# Shaping a minibinder against DNA polymerase III subunit chi

The target, subunit chi from Alphaproteobacteria (possibly a single domain): MNKFLSKPEINLYFIKSKFNFLVSKLCSDLMKKKKKLLINLKNNDEMNDLDKFLWTTPKDSFLPHRILEEKIDNLDHILLFNGNYLNYSYPKFFKILLVSPSVTIRKFKFFEKFLVFSYQSGSDSILKKKELENIGYNVKSFQEYDQMKWKVF

The starting binder, 90 residues long: SKIEEYEEIIWWLKYFIRELKRIIRKMGASKKVEKRIKKIEKLLEKASNSPFYNEIRKLIRQVKELAKILDAPIIIAKLDRMMKRLDKLR

The two are predicted to dock like this:
């Protein structure tokens, strides 16, 4: 079975708002669509900060989530982890990887869709998009121009 | 649908129960807490098989009592909101 016949989709989000706030909104949208999500963070501090933030935001709801442990079960929808995602084995039901601005990934493997967040702007964001397209990835890029308002480029 | 909304509430309750169990593992379980967990697990099984208002309401109340014993105010607040949501769905 050819698991890599189609290239992964890479969505680049160039942000101005705080990462945790944007993630909570995206998680809310994905939960409505019944989509599962892995979130790659740089270190324990960033991971614990997002974990605490998702407990209290959105105020009107709870986003069921936890820090990735050895055992994963069918209740898991949103999982947080740190480290190099290539070093872990993931359940087949998790097809989307969200990448914190503080994490750099060089290979796009194992997932159907990557949501890559970055605080870069200007020529650096255009260069990053072009580099991935030149390699042959399917890239969509979004620039935040106002709080949670996006321009496709 | 109404059934999908009830099933979503049960799913959230499973997460809250798992989080409360993590708190218990850190602080140790008293006999009072152990008895409450067994009651909650029984109610969870019943609500999962018959996801209706009365079964879910009983479950929310018992999980809230455990959250009070464990001094988990964020979970308590979420459970109060969940009860209001359940009442609107009836």
């Amino acid at each position: 079975m050819n698991k890599f016949l189609s290239k992964p989709e890479i969505n680049l989000y160039f942000i101005k708002s705080k990462f945790n706030f944007l993630v909570s909104k995206l998680c809310s949208d994905l939960m409505k669509k019944k989509k599962k999500l892995l979130i790659n963070l740089k270190n324990n501090d960033e991971m614990n900060d997002l974990d605490k933030f998702l407990w209290t935001t959105p105020k009107d709801s709870f986003l069921p989530h936890r820090i990735l442990e050895e055992k994963i079960d069918n209740l898991d929808h949103i999982l947080l982890f740190n480290g190099n995602y290539l070093n872990y084995s993931y359940p087949k039901f998790f097809k989307i990887l969200l990448v914190s601005p503080s994490v750099t990934i060089r290979k796009f493997k194992f997932f159907e869709k990557f949501l890559v967040f970055s605080y870069q702007s200007g020529s650096d964001s255009i260069l990053k998009k072009k580099e991935l397209e030149n390699i042959g990835y399917n890239v969509k890029s979004f620039q935040e121009y106002d709080q949670m308002k996006w321009k496709v480029f | 649908s109404k059934i999908e909304e009830y099933e979503e509430i049960i799913w959230w309750l499973k997460y809250f129960i798992r989080e409360l169990k993590r708190i218990i593992r850190k602080m140790g379980a008293s006999k009072k807490v152990e008895k409450r967990i067994k009651k909650i697990e029984k109610l969870l099984e019943k609500a999962s098989n018959s996801p209706f208002y009365n079964e879910i309401r009983k479950l929310i109340r018992q999980v809230k009592e455990l959250a009070k014993i464990l001094d988990a105010p964020i979970i308590i607040a979420k459970l109060d909101r969940m009860m209001k949501r359940l009442d609107k769905l009836r």

The binder's helices 1 and 4 rest against a site made largely of loops. It offers nonpolar surfaces at target W55, F62, P64 and L75, and charges at D60, R66, E69, D73 and D76. All structures and binding effects here are model predictions, and experiments could show otherwise.

Each step edits the working design, the best so far. Edited residues always belong to the binder, and the partners they touch belong to the target.

## Helix 1 and the surface around target P64

Step 1. In helix 1, Y15 lies against P64 and H65, and E19 grazes W55. In helix 4, R81 forms a salt bridge with D60, and I75 has no steady partner. What does Y15E/E19D/I75V/R81Q do?

Result: It underperforms in silico, with no reliable pose. Putting a charge where a ring covered P64 may be costly, though no edit is tested alone.

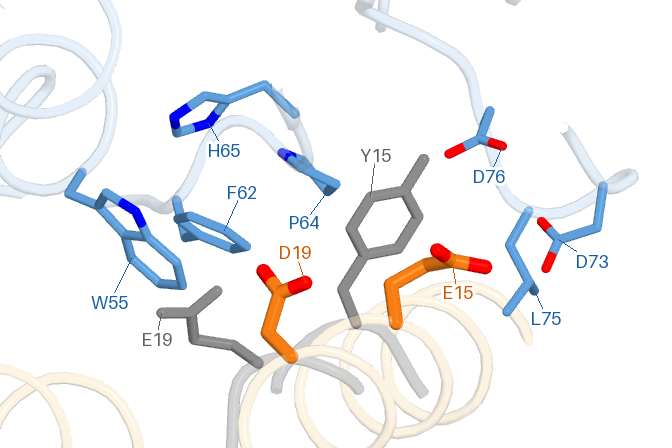
Y15E/E19D, overlaid on the earlier pose near target W55, P64 and H65, with old side chains gray, new ones orange and target residues blue. In every panel, a dashed line is a polar contact in that particular model; the description keeps to bonds found in a majority of the models.

Step 2. Next to Y15 and E19, F16 contacts W55 and F62, while I74 in helix 4 brushes W55 and T56. How does Y15F/F16Y/E19V/I74V fare?

Result: This variant underperforms in silico and cannot be placed confidently. Both rings survive, so the position of a hydroxyl may matter, or the valines may be responsible.

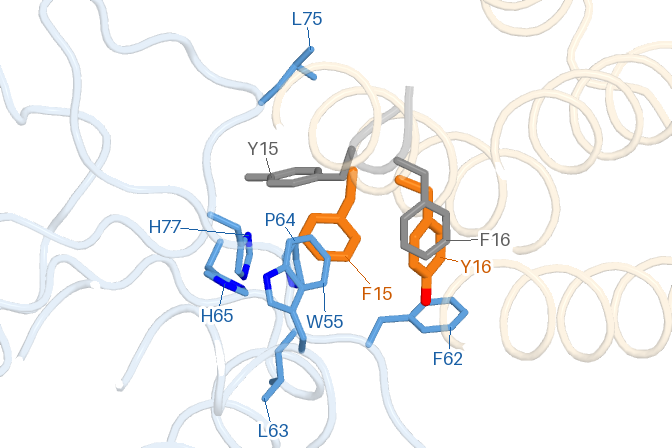
Y15F/F16Y near target W55, F62, P64 and H65.

Step 3. W11, in helix 1, touches M31, P64 and H77. What happens when it changes along with Y15, F16 and the outlying I75, in W11R/Y15S/F16Y/I75V?

Result: The design underperforms in silico, its placement uncertain. Stripping both rings from P64 plausibly leaves too little nonpolar contact.

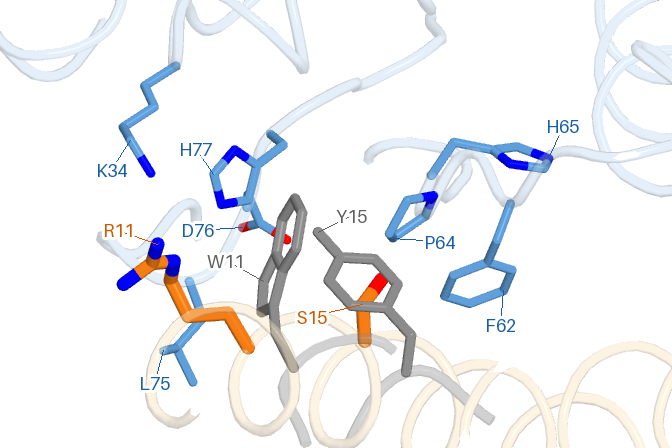
W11R/Y15S near target P64, H65 and H77.

Step 4. What about W11F alone, a smaller ring where tryptophan meets M31, P64 and H77?

Result: It outperforms in silico and becomes the working design. F11 keeps P64 and H77 and trades M31 for L75, suggesting that the compact ring fits this patch better.

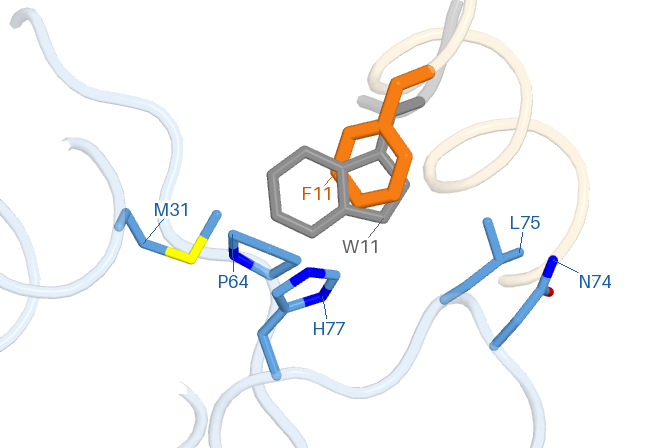
W11F among target M31, P64, L75 and H77.

Step 5. F11 now meets P64, L75 and H77, and Y15 hydrogen-bonds to the H65 backbone. R18 forms salt bridges with D73 and D76, and E19 touches W55. What does F11E/Y15F/R18N/E19R do to this face of helix 1?

Result: It underperforms in silico by a wide margin, and no dependable pose emerges. Nonpolar packing, a hydrogen bond and charge pairing are probably lost together.

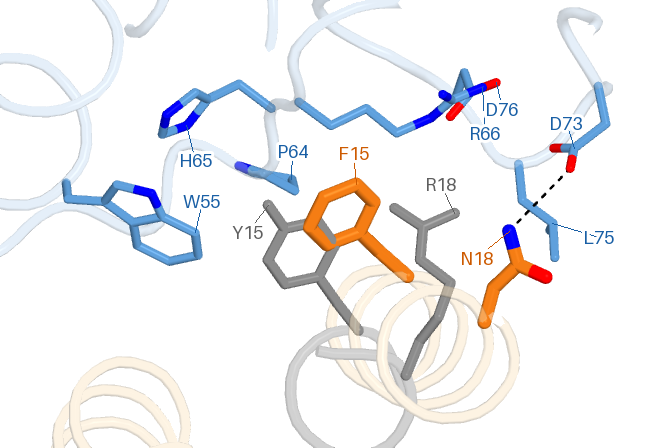
Y15F/R18N near target H65, D73 and D76.

## Helix 4 and the acidic edges

Step 6. R22 in helix 1 pairs with E69, and R81 with D60. I74 rests on W55, while binder L66 in helix 3 has no steady partner. How does R22I/L66F/I74P/R81V compare?

Result: It outperforms in silico, and all four edits are kept. Both salt bridges go, and I22 and F66 make no steady contact, but V81 touches D60 and P74 stays on W55. Binder I75 now reaches W55, and binder K78 hydrogen-bonds to the P58 backbone. Helix 4 may be seated more closely, though no single edit can be credited.

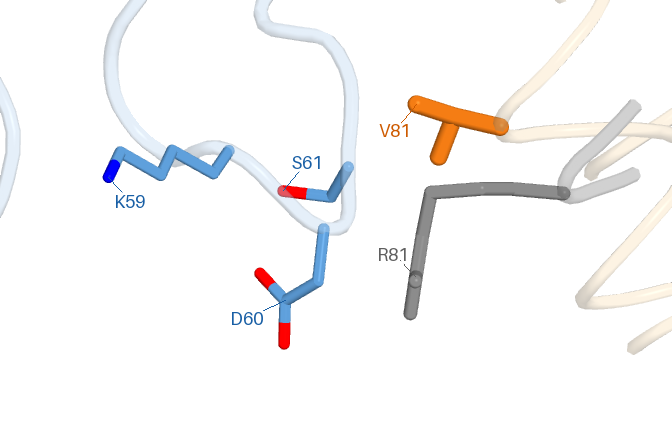
R81V beside target K59, D60 and S61.

## Helix 1 from target F62 to D76

Step 7. W12 leans on S61 and F62. R18 pairs with D73 and D76, close to the like-charged R66. E34 in helix 2 and F52 in a loop lack steady partners. What follows from W12L/R18K/E34K/F52S?

Result: The set underperforms in silico. L12 shifts to P64, and K18 keeps the salt bridges and L75 contact while packing less widely. These contacts give no clear explanation, and the remote edits could be affecting the fold.

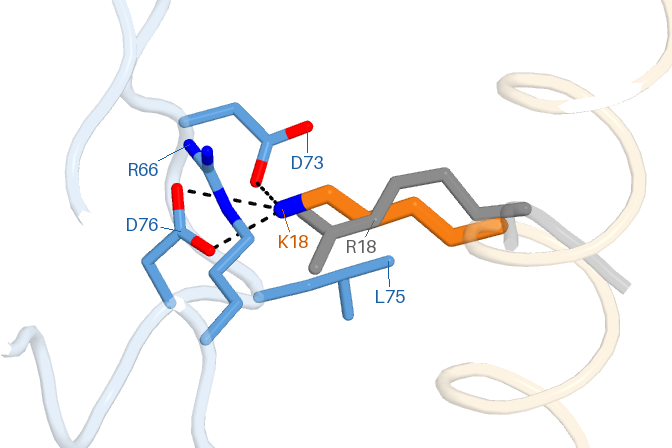
R18K near target R66, D73, L75 and D76.

Step 8. Besides pairing with the aspartates, R18 lies along R66 and L75. What does R18H do alone?

Result: It heavily underperforms in silico, leaving the pose unresolved. Histidine is shorter and mostly neutral, and with these binder neighbors it probably cannot make up for the salt bridges.

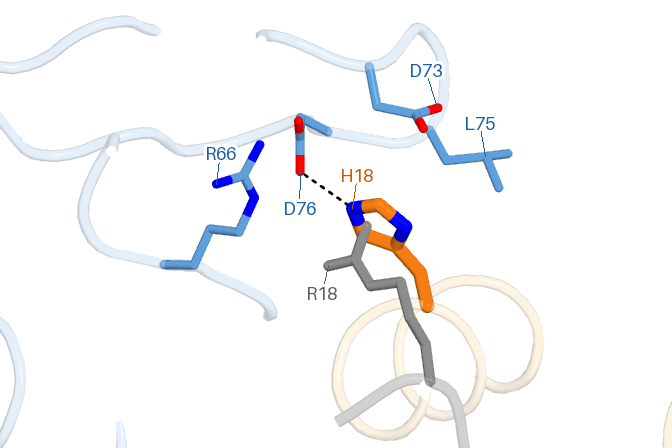
R18H near target R66, D73 and D76.

Step 9. W12 still covers S61 and F62, and R18 the aspartates. K32 in helix 2 and L79 in helix 4 make no steady target contact. How does W12S/R18K/K32E/L79S fare?

Result: In silico it underperforms by a large margin. K18 retains the salt bridges and binder V81 gains S61, but S12 only skims F62. Lost nonpolar bulk at 12, and perhaps inside the binder at 79, is a plausible cause.

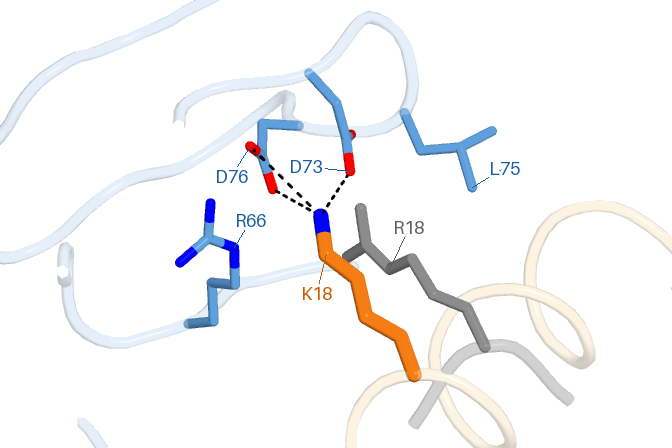
R18K facing target D73 and D76.

Step 10. F11, W12 and Y15 together cover F62, P64 and L75, with R18 at the aspartates. What does F11M/W12F/Y15V/R18N do?

Result: The variant greatly underperforms in silico and has no trustworthy placement. Valine and asparagine probably fall short of the polar partners that Y15 and R18 reach.

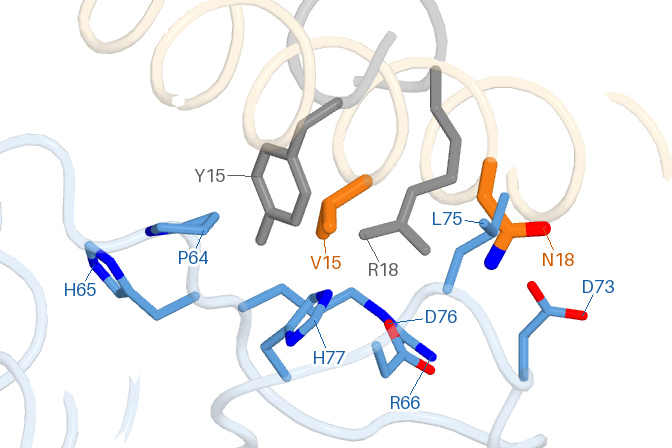
Y15V/R18N near target P64, H65, D73 and D76.

Step 11. W12 touches S61 and F62, and I75 touches W55. Neither L13 in helix 1 nor P51 in a loop has a steady partner. How does W12L/L13S/P51G/I75M compare?

Result: It outperforms in silico and is carried forward. L12 moves onto P64, M75 stays against W55, and S13 and G51 remain off the interface. Flexible methionine may fit the indole well, but the contacts do not settle the cause. W12L also appears in step 7, so its companions evidently matter.

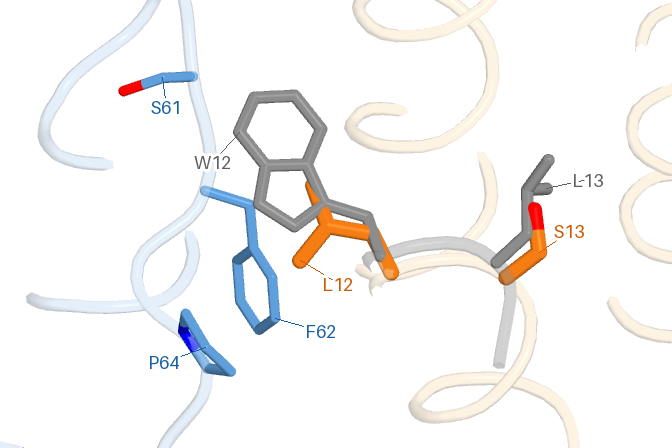
W12L/L13S near target S61, F62 and P64.

Step 12. L12 and Y15 meet P64, and R18 holds the aspartates. K78 lies along W55, S61 and F62, hydrogen-bonding to the P58 and S61 backbone. What comes of L12I/Y15Q/R18F/K78F?

Result: It severely underperforms in silico, without a credible pose. Phenylalanine can supply neither the salt bridges at 18 nor the hydrogen bonds at 78, which likely contributes.

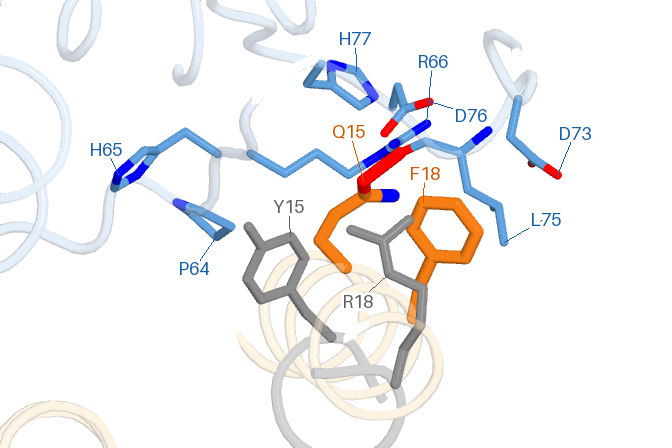
Y15Q/R18F near target P64, H65, D73 and D76.

Step 13. L12, Y15 and R18 have those same partners, while E19 grazes R66. What about L12F/Y15W/R18H/E19L?

Result: It roughly ties in silico, and the working design stands. F12 meets F62, and W15 covers F62, P64 and H65 without the backbone hydrogen bond. H18 hydrogen-bonds to D76, L19 reaches W55 and R66, and binder K26 pairs with E69. The new contacts may offset the cost of R18H seen in step 8.

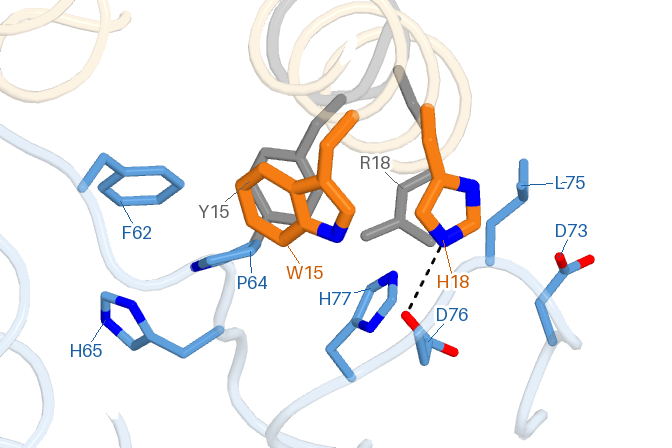
Y15W/R18H near target F62, P64, D73 and D76.

## Around target D60, W55 and R66

Step 14. V81, in helix 4, rests against D60. What does V81Y do?

Result: Tyrosine underperforms valine in silico. It adds contact with S61 and a hydrogen bond to the D60 backbone, so the contacts do not explain the drop.

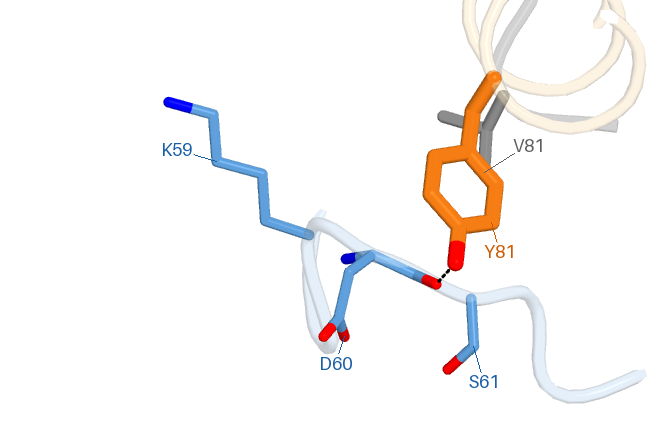
V81Y beside target D60 and S61.

Step 15. E19 makes only glancing contact with R66. How does E19L fare alone?

Result: It outperforms in silico and joins the working design. L19 nestles against W55 and R66, probably because leucine suits both the indole and the arginine's hydrocarbon stem. Binder L12 gains F62, I22 reaches E70, and Y15 hydrogen-bonds to the R66 backbone, though R18 no longer packs against D73.

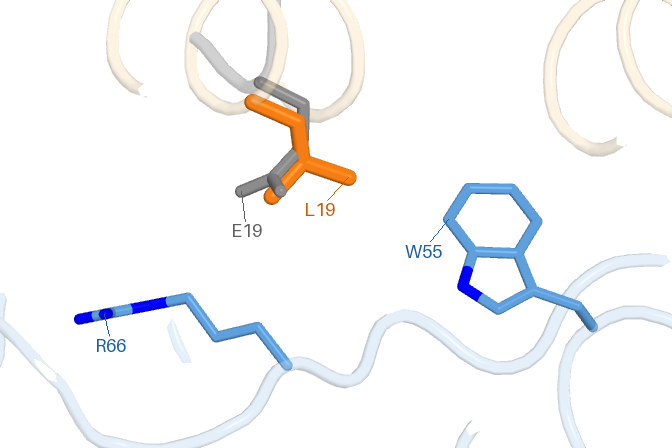
E19L between target W55 and R66.

Step 16. F16 contacts W55 and F62, and R18 pairs with D73 and D76. N49 in helix 2 and R61 in helix 3 lack steady partners. What does F16M/R18K/N49K/R61D do?

Result: The combination outperforms in silico and is adopted. M16 and K18 keep their predecessors' partners, while K49 and D61 stay off the interface. Binder Y15 gives up F62 and its backbone hydrogen bonds to bond with D76. A subtle repacking may help, but the source of the gain is unclear.

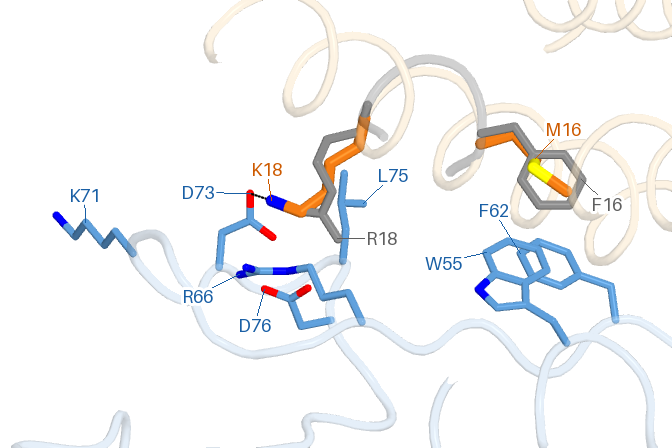
F16M/R18K near target W55, F62, D73 and D76.

Step 17. In helix 1, K14 touches L75, I22 meets R66 and E70, and K26 pairs with E69. P74 rests on W55. How does K14E/I22H/K26I/P74S compare?

Result: It underperforms sharply in silico, and its pose is indeterminate. Losing positive charge beside an acidic surface may contribute, as may lost packing.

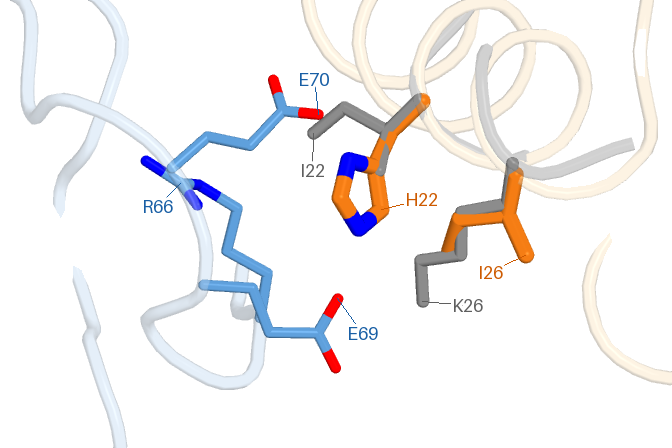
I22H/K26I, overlaid on the earlier pose near target R66, E69 and E70.

## What the target wants

The best design comes from step 16. It far outperforms the start in silico, with a confidently predicted interface.

Its sequence: SKIEEYEEIIFLSKYMIKLLKIIIRKMGASKKVEKRIKKIEKLLEKASKSGFYNEIRKLIDQVKEFAKILDAPPMIAKLDVMMKRLDKLR

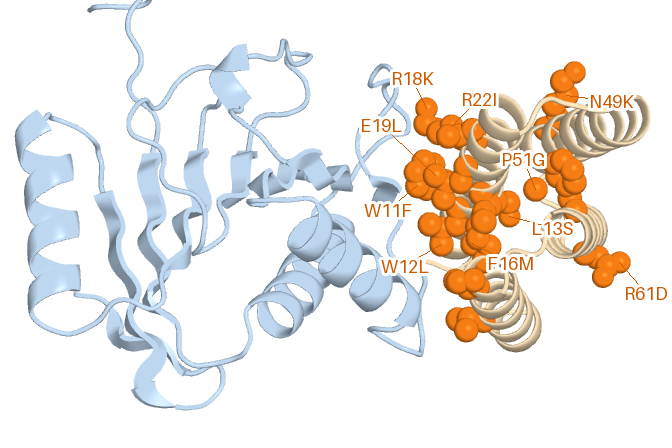
The final complex, with the target pale blue, the binder pale orange and side chains that differ from the start as orange spheres.

The predictions favor a nonpolar face on helix 1, with F11 and L12 over target P64, and M16 and L19 against target W55. The gains from phenylalanine at 11 and leucine at 19 are best supported, since each is tested alone. Position 15 appears to want a large aromatic that can donate a hydrogen bond, although it never changes in isolation.

Around this face, they favor a long positive side chain at 18 for target D73 and D76. Binder R25 and K26 pair with target E70 and E69, while K14 and I22 add packing. In helix 4, the favored arrangement has P74 and M75 on target W55, K78 bonding to the loop backbone, and a compact valine at 81.

They argue against small or charged replacements in the nonpolar face, tyrosine at 81, and removing the charge at 18 without compensating contacts. Much of this evidence comes from grouped edits, and added contacts alone do not guarantee stronger predicted binding.